Biochemist: The target is an anti-sigma factor antagonist from Tissierellia.

Target sequence: MELKVDLRREEETLFVDLQGDLDINSNKELKEKVNSAQGVKKIIINCENLSYVDSTGLGAFISIYKNIKEKGEGLVIRGLKPHIKKIFLITDLDKVFEIEE

Starting nanobody, numbered sequentially: QVQLVESGGGLVQPGGSLRLSCAASGFTLSSYMMTWVRQAPGKGPEWIAVILTNGETFRTDSTKGRFTISRDNAKNTLYLQMTSLKPEDTALYYCAKFDLSDYENPSVYRGPGTQVTVSS

The two are predicted to dock like this:
């Protein structure tokens, strides 16, 4: 399933809506779109429609996190499906990212 | 049978260096996300560094760039290069393999670990 990435900006907050599969084929596009945004201090990623994540997809989240934390504490991940949230828990990435329901 | 065996730990003085090894057998190391994790006495586990299947690496900021993860695919071995060691780095260090291929039942394998003790 192809990843769809929708960006919306309000002041210094970037809202990112993900739909589909975040994997080896799509992780680069996500990183490039989000990390190239200028003047951003907070990023909120809506994962309600995120269907799949592999290790390269997790890498994209880590890359975004490292980029934005240099500007402040500003990555929030929302709406993870239960099976995807389990991947964050088993890898301990729930202790790195701020995860909201 | 999947096995992970860490080595290279020991007693070292502050400011010293160690290279930890994690020998993998029963699977191809480069096909999986691999991590180094440490656990100090009385504390929860703390991830230190990760290497992804595509070779990208990330590391925790808490070690302030002193620790570097790498792998040697020909030897099926993961490494952690540790420099400028401090007493707060004293912990059991272990590697972990994440199997995310079964999306509904992902799993982790970890080794028994190698002890690093930094003391004068």
């Amino acid at each position: 399933m192809e990843l769809k990435v929708d960006l919306r900006r309000e002041e210094e907050t970037l809202f990112v809506d993900l739909q589909g599969d975040l994997d080896i084929n799509s992780n680069k596009e996500l990183k490039e779109k989000v990390n190239s945004a200028q003047g951003v201090k907070k990023i909120i990623i809506n994962c309600e429609n995120l269907s799949y994540v592999d290790s390269t997809g997790l890498g994209a989240f880590i890359s975004i996190y490292k980029n934005i934390k240099e500007k402040g504490e500003g990555l929030v991940i929302r709406g993870l499906k239960p099976h995807i949230k389990k991947i964050f828990l088993i890898t301990d990435l729930d202790k790195v990212f701020e995860i909201e329901e | 049978q999947v096995q992970l065996v860490e080595s290279g730990g020991g007693l070292v003085q502050p400011g010293g260096s160690l290279r930890l090894s994690c020998a993998a057998s029963g699977f191809t190391l480069s096909s999986y996300m691999m991590t180094w994790v440490r656990q100090a006495p009385g504390k929860g586990p703390e991830w230190i560094a990760v290497i992804l299947t595509n070779g990208e690496t990330f590391r925790t900021d808490s070690t302030k760039g002193r620790f570097t993860i790498s792998r040697d695919n020909a030897k099926n071995t993961l490494y952690l290069q540790m420099t400028s060691l401090k007493p707060e780095d004293t912990a059991l260090y272990y590697c972990a393999k994440f199997d995310l291929s079964d999306y509904e039942n992902p799993s982790v394998y970890r080794g028994p670990g190698t002890q690093v003790t930094v003391s004068s």

Structural biologist: Every structure and every verdict on binding here comes from prediction rather than measurement.

Biochemist: Does P106L, in the nanobody's CDR3, make it a weaker binder?

Structural biologist: Not weaker, just about equivalent in the prediction, so the parent sequence stays. Leucine lies against the target's K86 and I87, as proline does. Nearby, binder Y103 moves its hydrogen bond from the backbone of target S51 to that of V53.

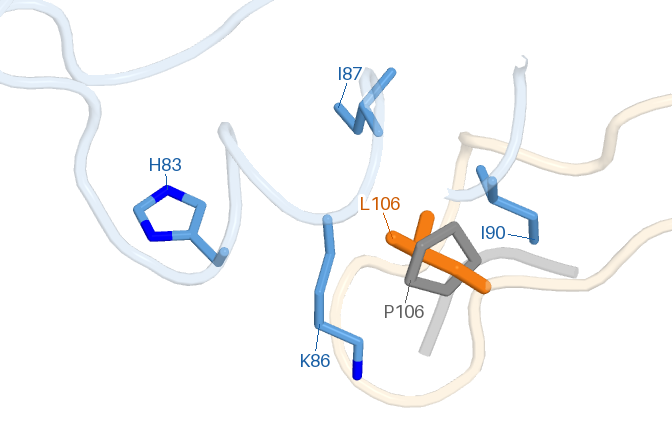
P106L beside target H83, K86, I87 and I90, with the old side chain gray, the new one orange and target residues blue. In every panel, a dashed line is a polar contact in that particular model; a bond that most other predictions lack is treated as absent in the text.

Biochemist: How would you describe the impact of Y103I on binding?

Structural biologist: Negative, by the prediction. This CDR3 tyrosine bonds to the target's S51 backbone and touches Y52, H83, I84 and I87. An isoleucine side chain cannot hydrogen-bond, which may matter, but the variant has no reliable placement on the target.

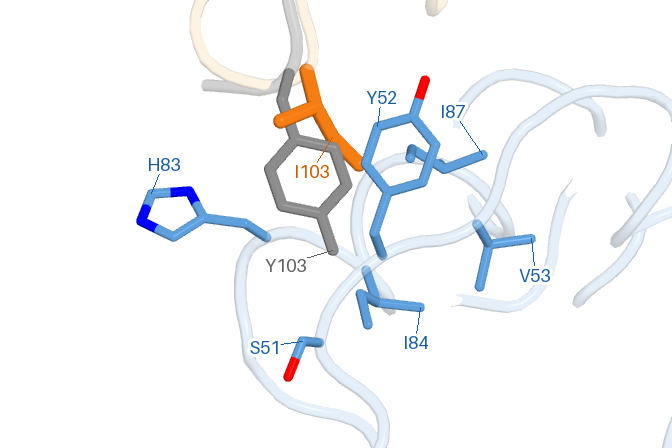
Y103I overlaid on the parent's pose, with target S51, Y52, V53, H83, I84 and I87.

Biochemist: What's V108M likely to do to binding?

Structural biologist: Likely nothing, as modelled. Valine, late in CDR3, rests against target I90, and the longer methionine does the same. Binder Y103 adds contact with target S51, but the change is not kept.

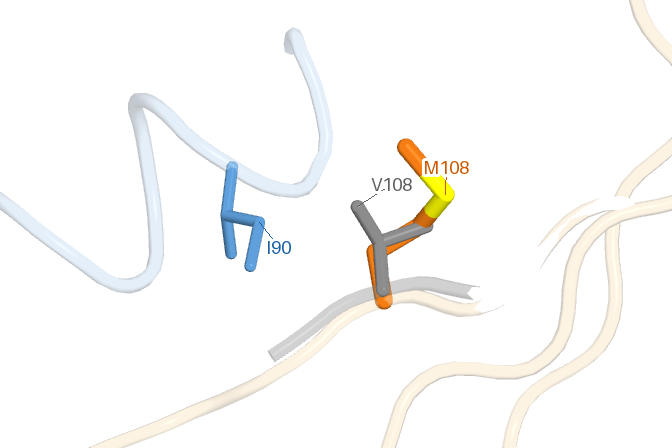
V108M beside target I90.

Biochemist: How does P106I stack up against the parent sequence?

Structural biologist: Behind it in predicted binding. Proline sits against target K86 and I87, whereas this variant's pose is uncertain. Since leucine is tolerated, isoleucine's branching next to the backbone may be the difficulty.

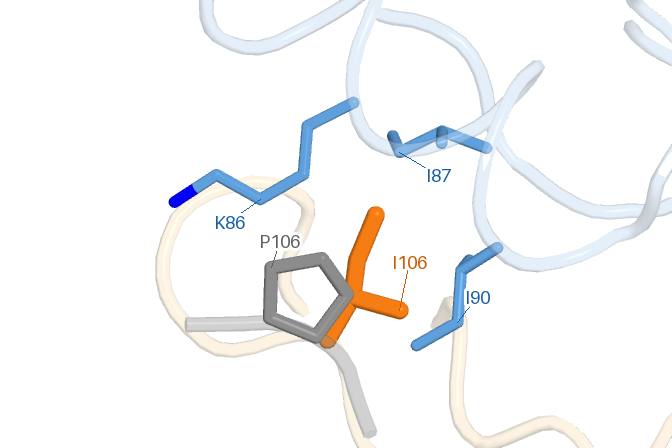
P106I overlaid on the parent's pose, with target K86, I87 and I90.

Biochemist: Your verdict on Y103L: a help, a hindrance or neither?

Structural biologist: A predicted hindrance, with no dependable structure to inspect. Like isoleucine, leucine removes the tyrosine's ring and the hydroxyl that reaches target S51, suggesting that hydrophobicity alone is insufficient here.

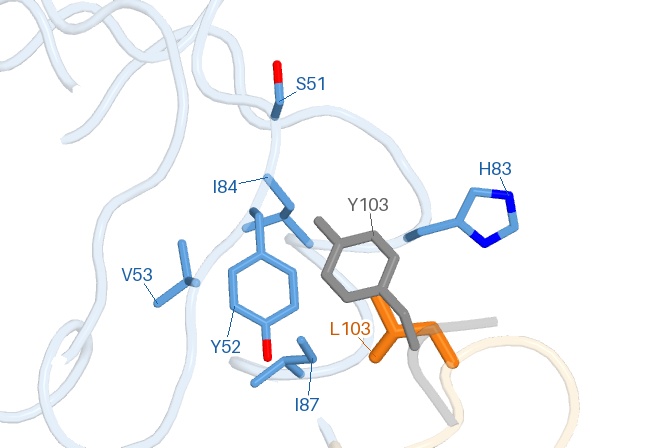
Y103L overlaid on the parent's pose, with target S51, Y52, V53, H83, I84 and I87.

Biochemist: Is S107W predicted to strengthen or weaken binding?

Structural biologist: Predicted to weaken it. This CDR3 serine only grazes target I90. Tryptophan may be too bulky for the loop, though the complex is too uncertain to show that.

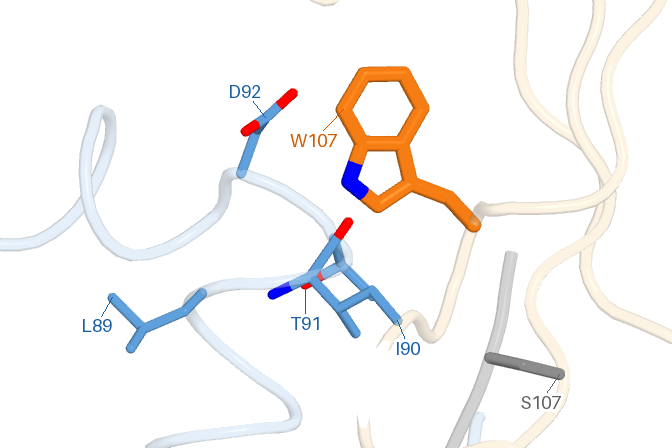
S107W overlaid on the parent's pose, with target L89, I90, T91 and D92.

Biochemist: Does E56Y, in CDR2, make a weaker binder?

Structural biologist: Yes, weaker as computed. Glutamate forms a salt bridge with target K31, which neutral tyrosine cannot replace. That is a plausible cause, although the tyrosine's own contacts are unresolved.

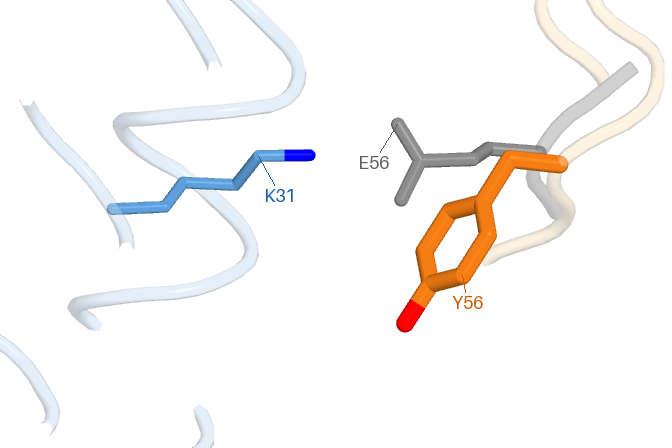
E56Y overlaid on the parent's pose, with target K31.

Biochemist: What impact does T53Y have?

Structural biologist: A negative one is expected. The small CDR2 threonine hydrogen-bonds to target S55. Tyrosine carries its hydroxyl much farther out and perhaps cannot fit the same spot, but no trustworthy pose emerges.

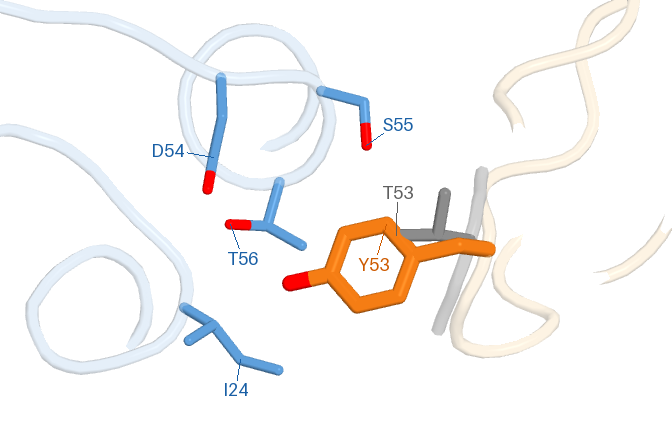
T53Y overlaid on the parent's pose, with target I24, D54, S55 and T56.

Biochemist: What's P106V likely to do?

Structural biologist: Likely diminish binding, the prediction says. Whether valine keeps proline's contacts with target K86 and I87 is unclear. It branches at the beta carbon like isoleucine, supporting the idea that this shape suits the position poorly.

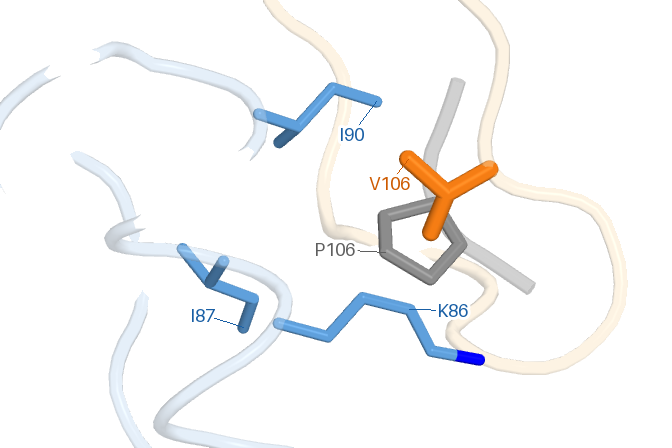
P106V overlaid on the parent's pose, with target K86, I87 and I90.

Biochemist: How does Y103N compare with the parent sequence?

Structural biologist: Far ahead in predicted binding, and it becomes the parent sequence. Asparagine keeps contact with target Y52 and I87, gives up H83 and I84, and bonds to the backbone of V53 instead of S51. Binder S101 gains a backbone hydrogen bond to target Y52, and binder L100 reaches target T91, while binder T53 loses its bond to target S55.

A compact polar residue may let CDR3 settle better against this target loop. The V53 bond alone seems insufficient, since tyrosine makes one in the P106L variant without benefit.

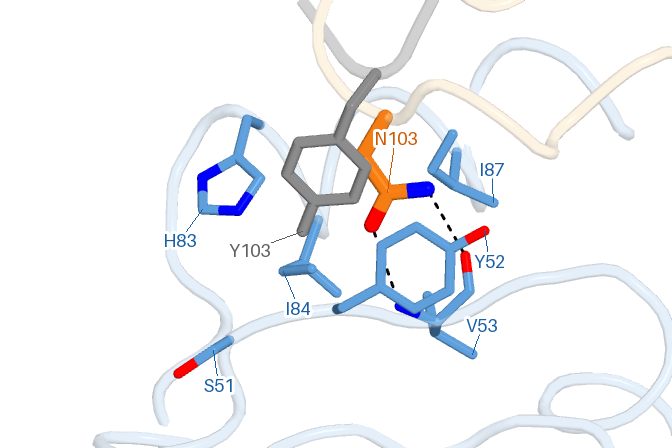
Y103N among target S51, Y52, V53, H83, I84 and I87.

Biochemist: Is S101V a help, a hindrance or neither?

Structural biologist: A predicted help, and it is carried forward. The hydrogen bond to target Y52 uses this CDR3 residue's backbone, so it survives. Binder N54 picks up target T56, while binder L100 leaves target T91. Valine may steady the loop, but the contacts don't clearly explain the gain.

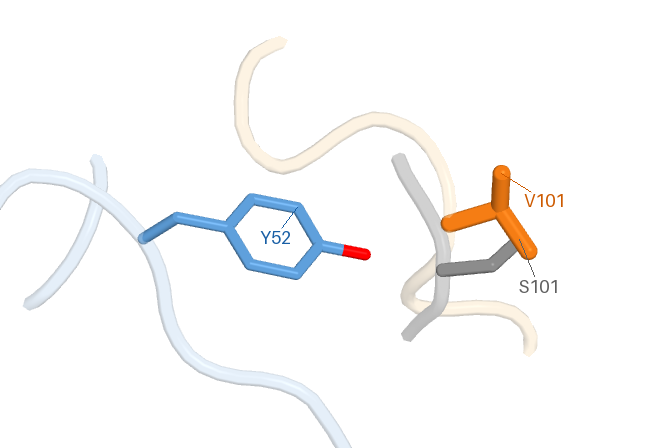
S101V beside target Y52.

Biochemist: Should N54F strengthen or weaken binding?

Structural biologist: It is predicted to weaken it. This CDR2 position keeps touching target T56 and adds I24. Binder W47 and F58 gain contacts with target V96 and Y65 respectively, and binder T57 makes a backbone hydrogen bond to target K66. However, the salt bridge from binder E56 to target K31 disappears, which may outweigh those additions and agrees with E56Y.

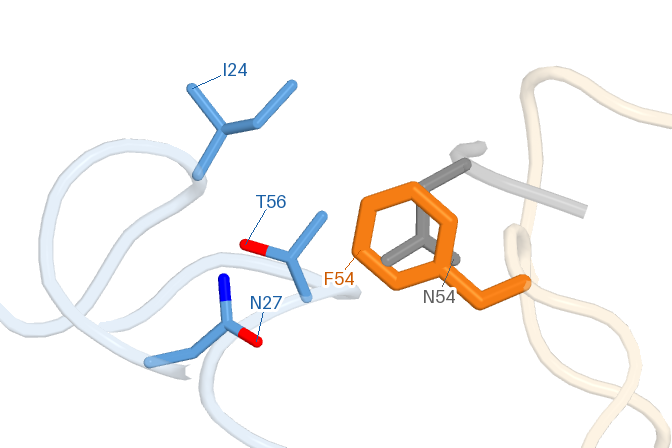
N54F beside target I24, N27 and T56.

Biochemist: Does P106G make the binder weaker?

Structural biologist: Yes, far weaker in the prediction. Proline now covers target K86, I87 and I90, while glycine merely brushes I90. Binder N54 and N103 also lose target T56 and I87 respectively, though binder W47 gains target V96. Lost packing and a more flexible loop could both contribute.

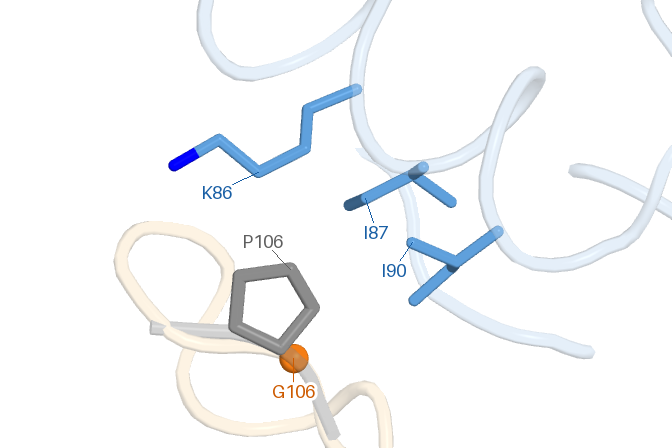
P106G beside target K86, I87 and I90.

Biochemist: How would you describe the impact of E104Y?

Structural biologist: Positive, as modelled, so it joins the parent sequence. Both side chains at this CDR3 position lie against target H83. An aromatic ring may cover histidine better than glutamate does, but no new contact accounts for the improvement.

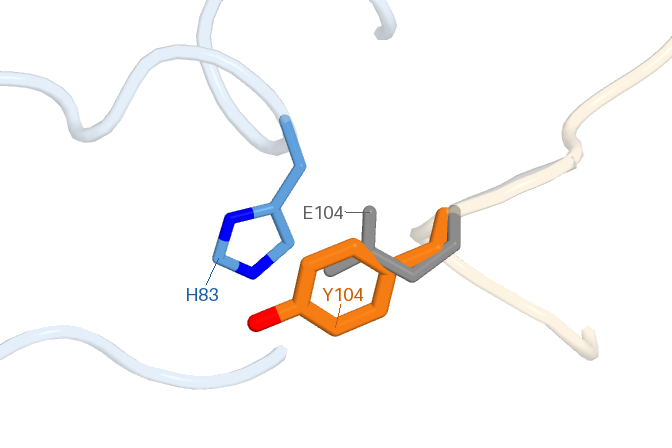
E104Y beside target H83.

Biochemist: What's N103I likely to do?

Structural biologist: Greatly diminish predicted binding. Isoleucine retains target Y52 and I87 and adds H83, but loses the hydrogen bond to the V53 backbone. The bond from binder V101 to target Y52 goes too. Extra nonpolar contact apparently cannot replace this polar pairing.

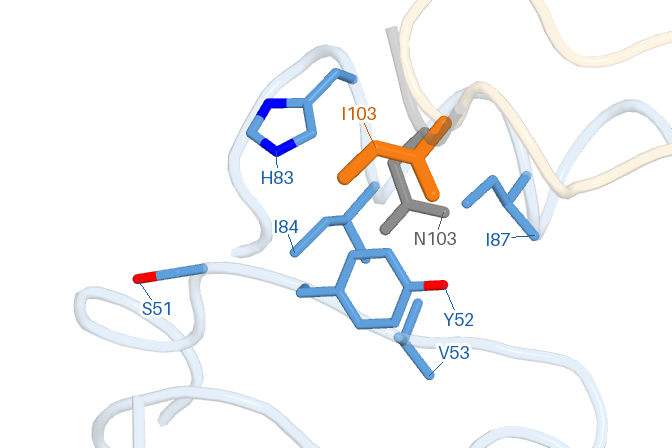
N103I among target S51, Y52, V53, H83, I84 and I87.

Biochemist: How does F58Y stack up against the parent sequence?

Structural biologist: Roughly level in computed binding, so phenylalanine stays. Either CDR2 ring lies along the target helix at G59, I62 and S63. Tyrosine drops the contact with target K66, while binder T53 gains a backbone hydrogen bond to target S55. The shared ring seems to be what counts.

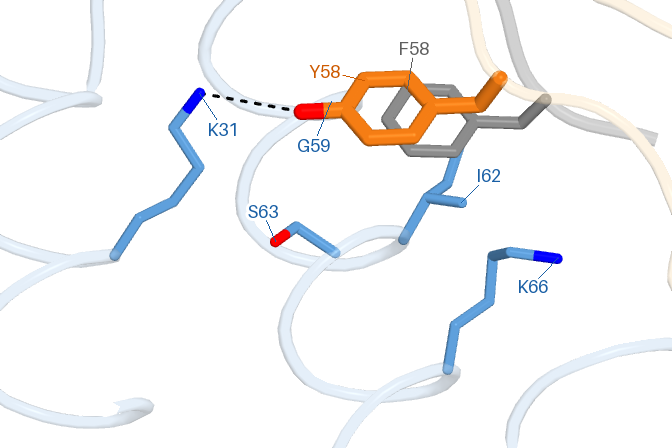
F58Y beside target K31, G59, I62, S63 and K66.

Biochemist: And your verdict on F98R?

Structural biologist: A hindrance, by the prediction. This CDR3 phenylalanine rests on target I90 and T91. Arginine keeps T91, bonds to the I90 backbone and forms a salt bridge with target D92, while binder T53 adds a backbone bond to target S55. These may not repay losing the ring and pulling a charge away from water.

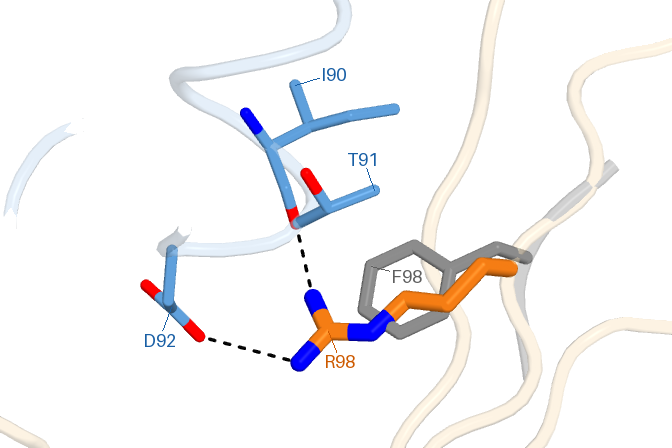
F98R beside target I90, T91 and D92.

Biochemist: Which design ranks highest overall?

Structural biologist: The one carrying S101V, Y103N and E104Y. Its interface is confidently modelled, and its predicted binding is far better than the start's.

Its sequence: QVQLVESGGGLVQPGGSLRLSCAASGFTLSSYMMTWVRQAPGKGPEWIAVILTNGETFRTDSTKGRFTISRDNAKNTLYLQMTSLKPEDTALYYCAKFDLVDNYNPSVYRGPGTQVTVSS

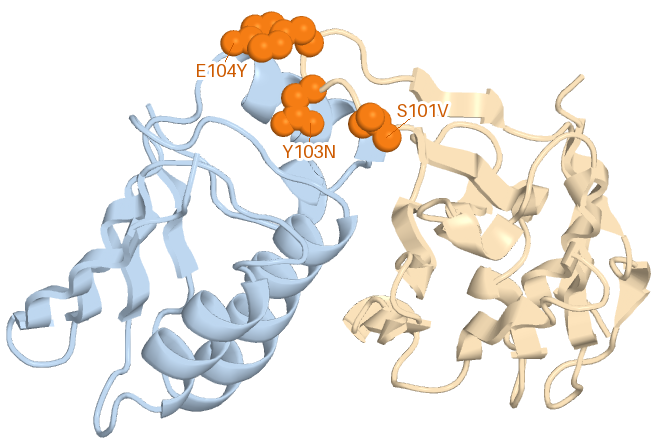
The final complex, with the target pale blue, the binder pale orange and side chains that differ from the start as orange spheres.

Biochemist: So what does this target want from a binder?

Structural biologist: The predictions favor a CDR3 that hydrogen-bonds to the target's Y52 and V53, with a compact polar asparagine at binder position 103 and valine at 101. Along the target helix from H83 to T91, they favor nonpolar and aromatic packing from binder F98, L100, Y104 and P106, with leucine tolerated at 106 in the starting design. In CDR2, they favor small polar residues at 53 and 54, a glutamate at 56 facing target K31, and an aromatic ring at 58.

They disfavor aliphatic residues at binder position 103, glycine or beta-branched residues at 106, arginine at 98, and large aromatics at 53, 54, 56 or 107. Added contacts are no guarantee of better predicted binding, especially when an existing salt bridge or hydrogen bond is given up for them.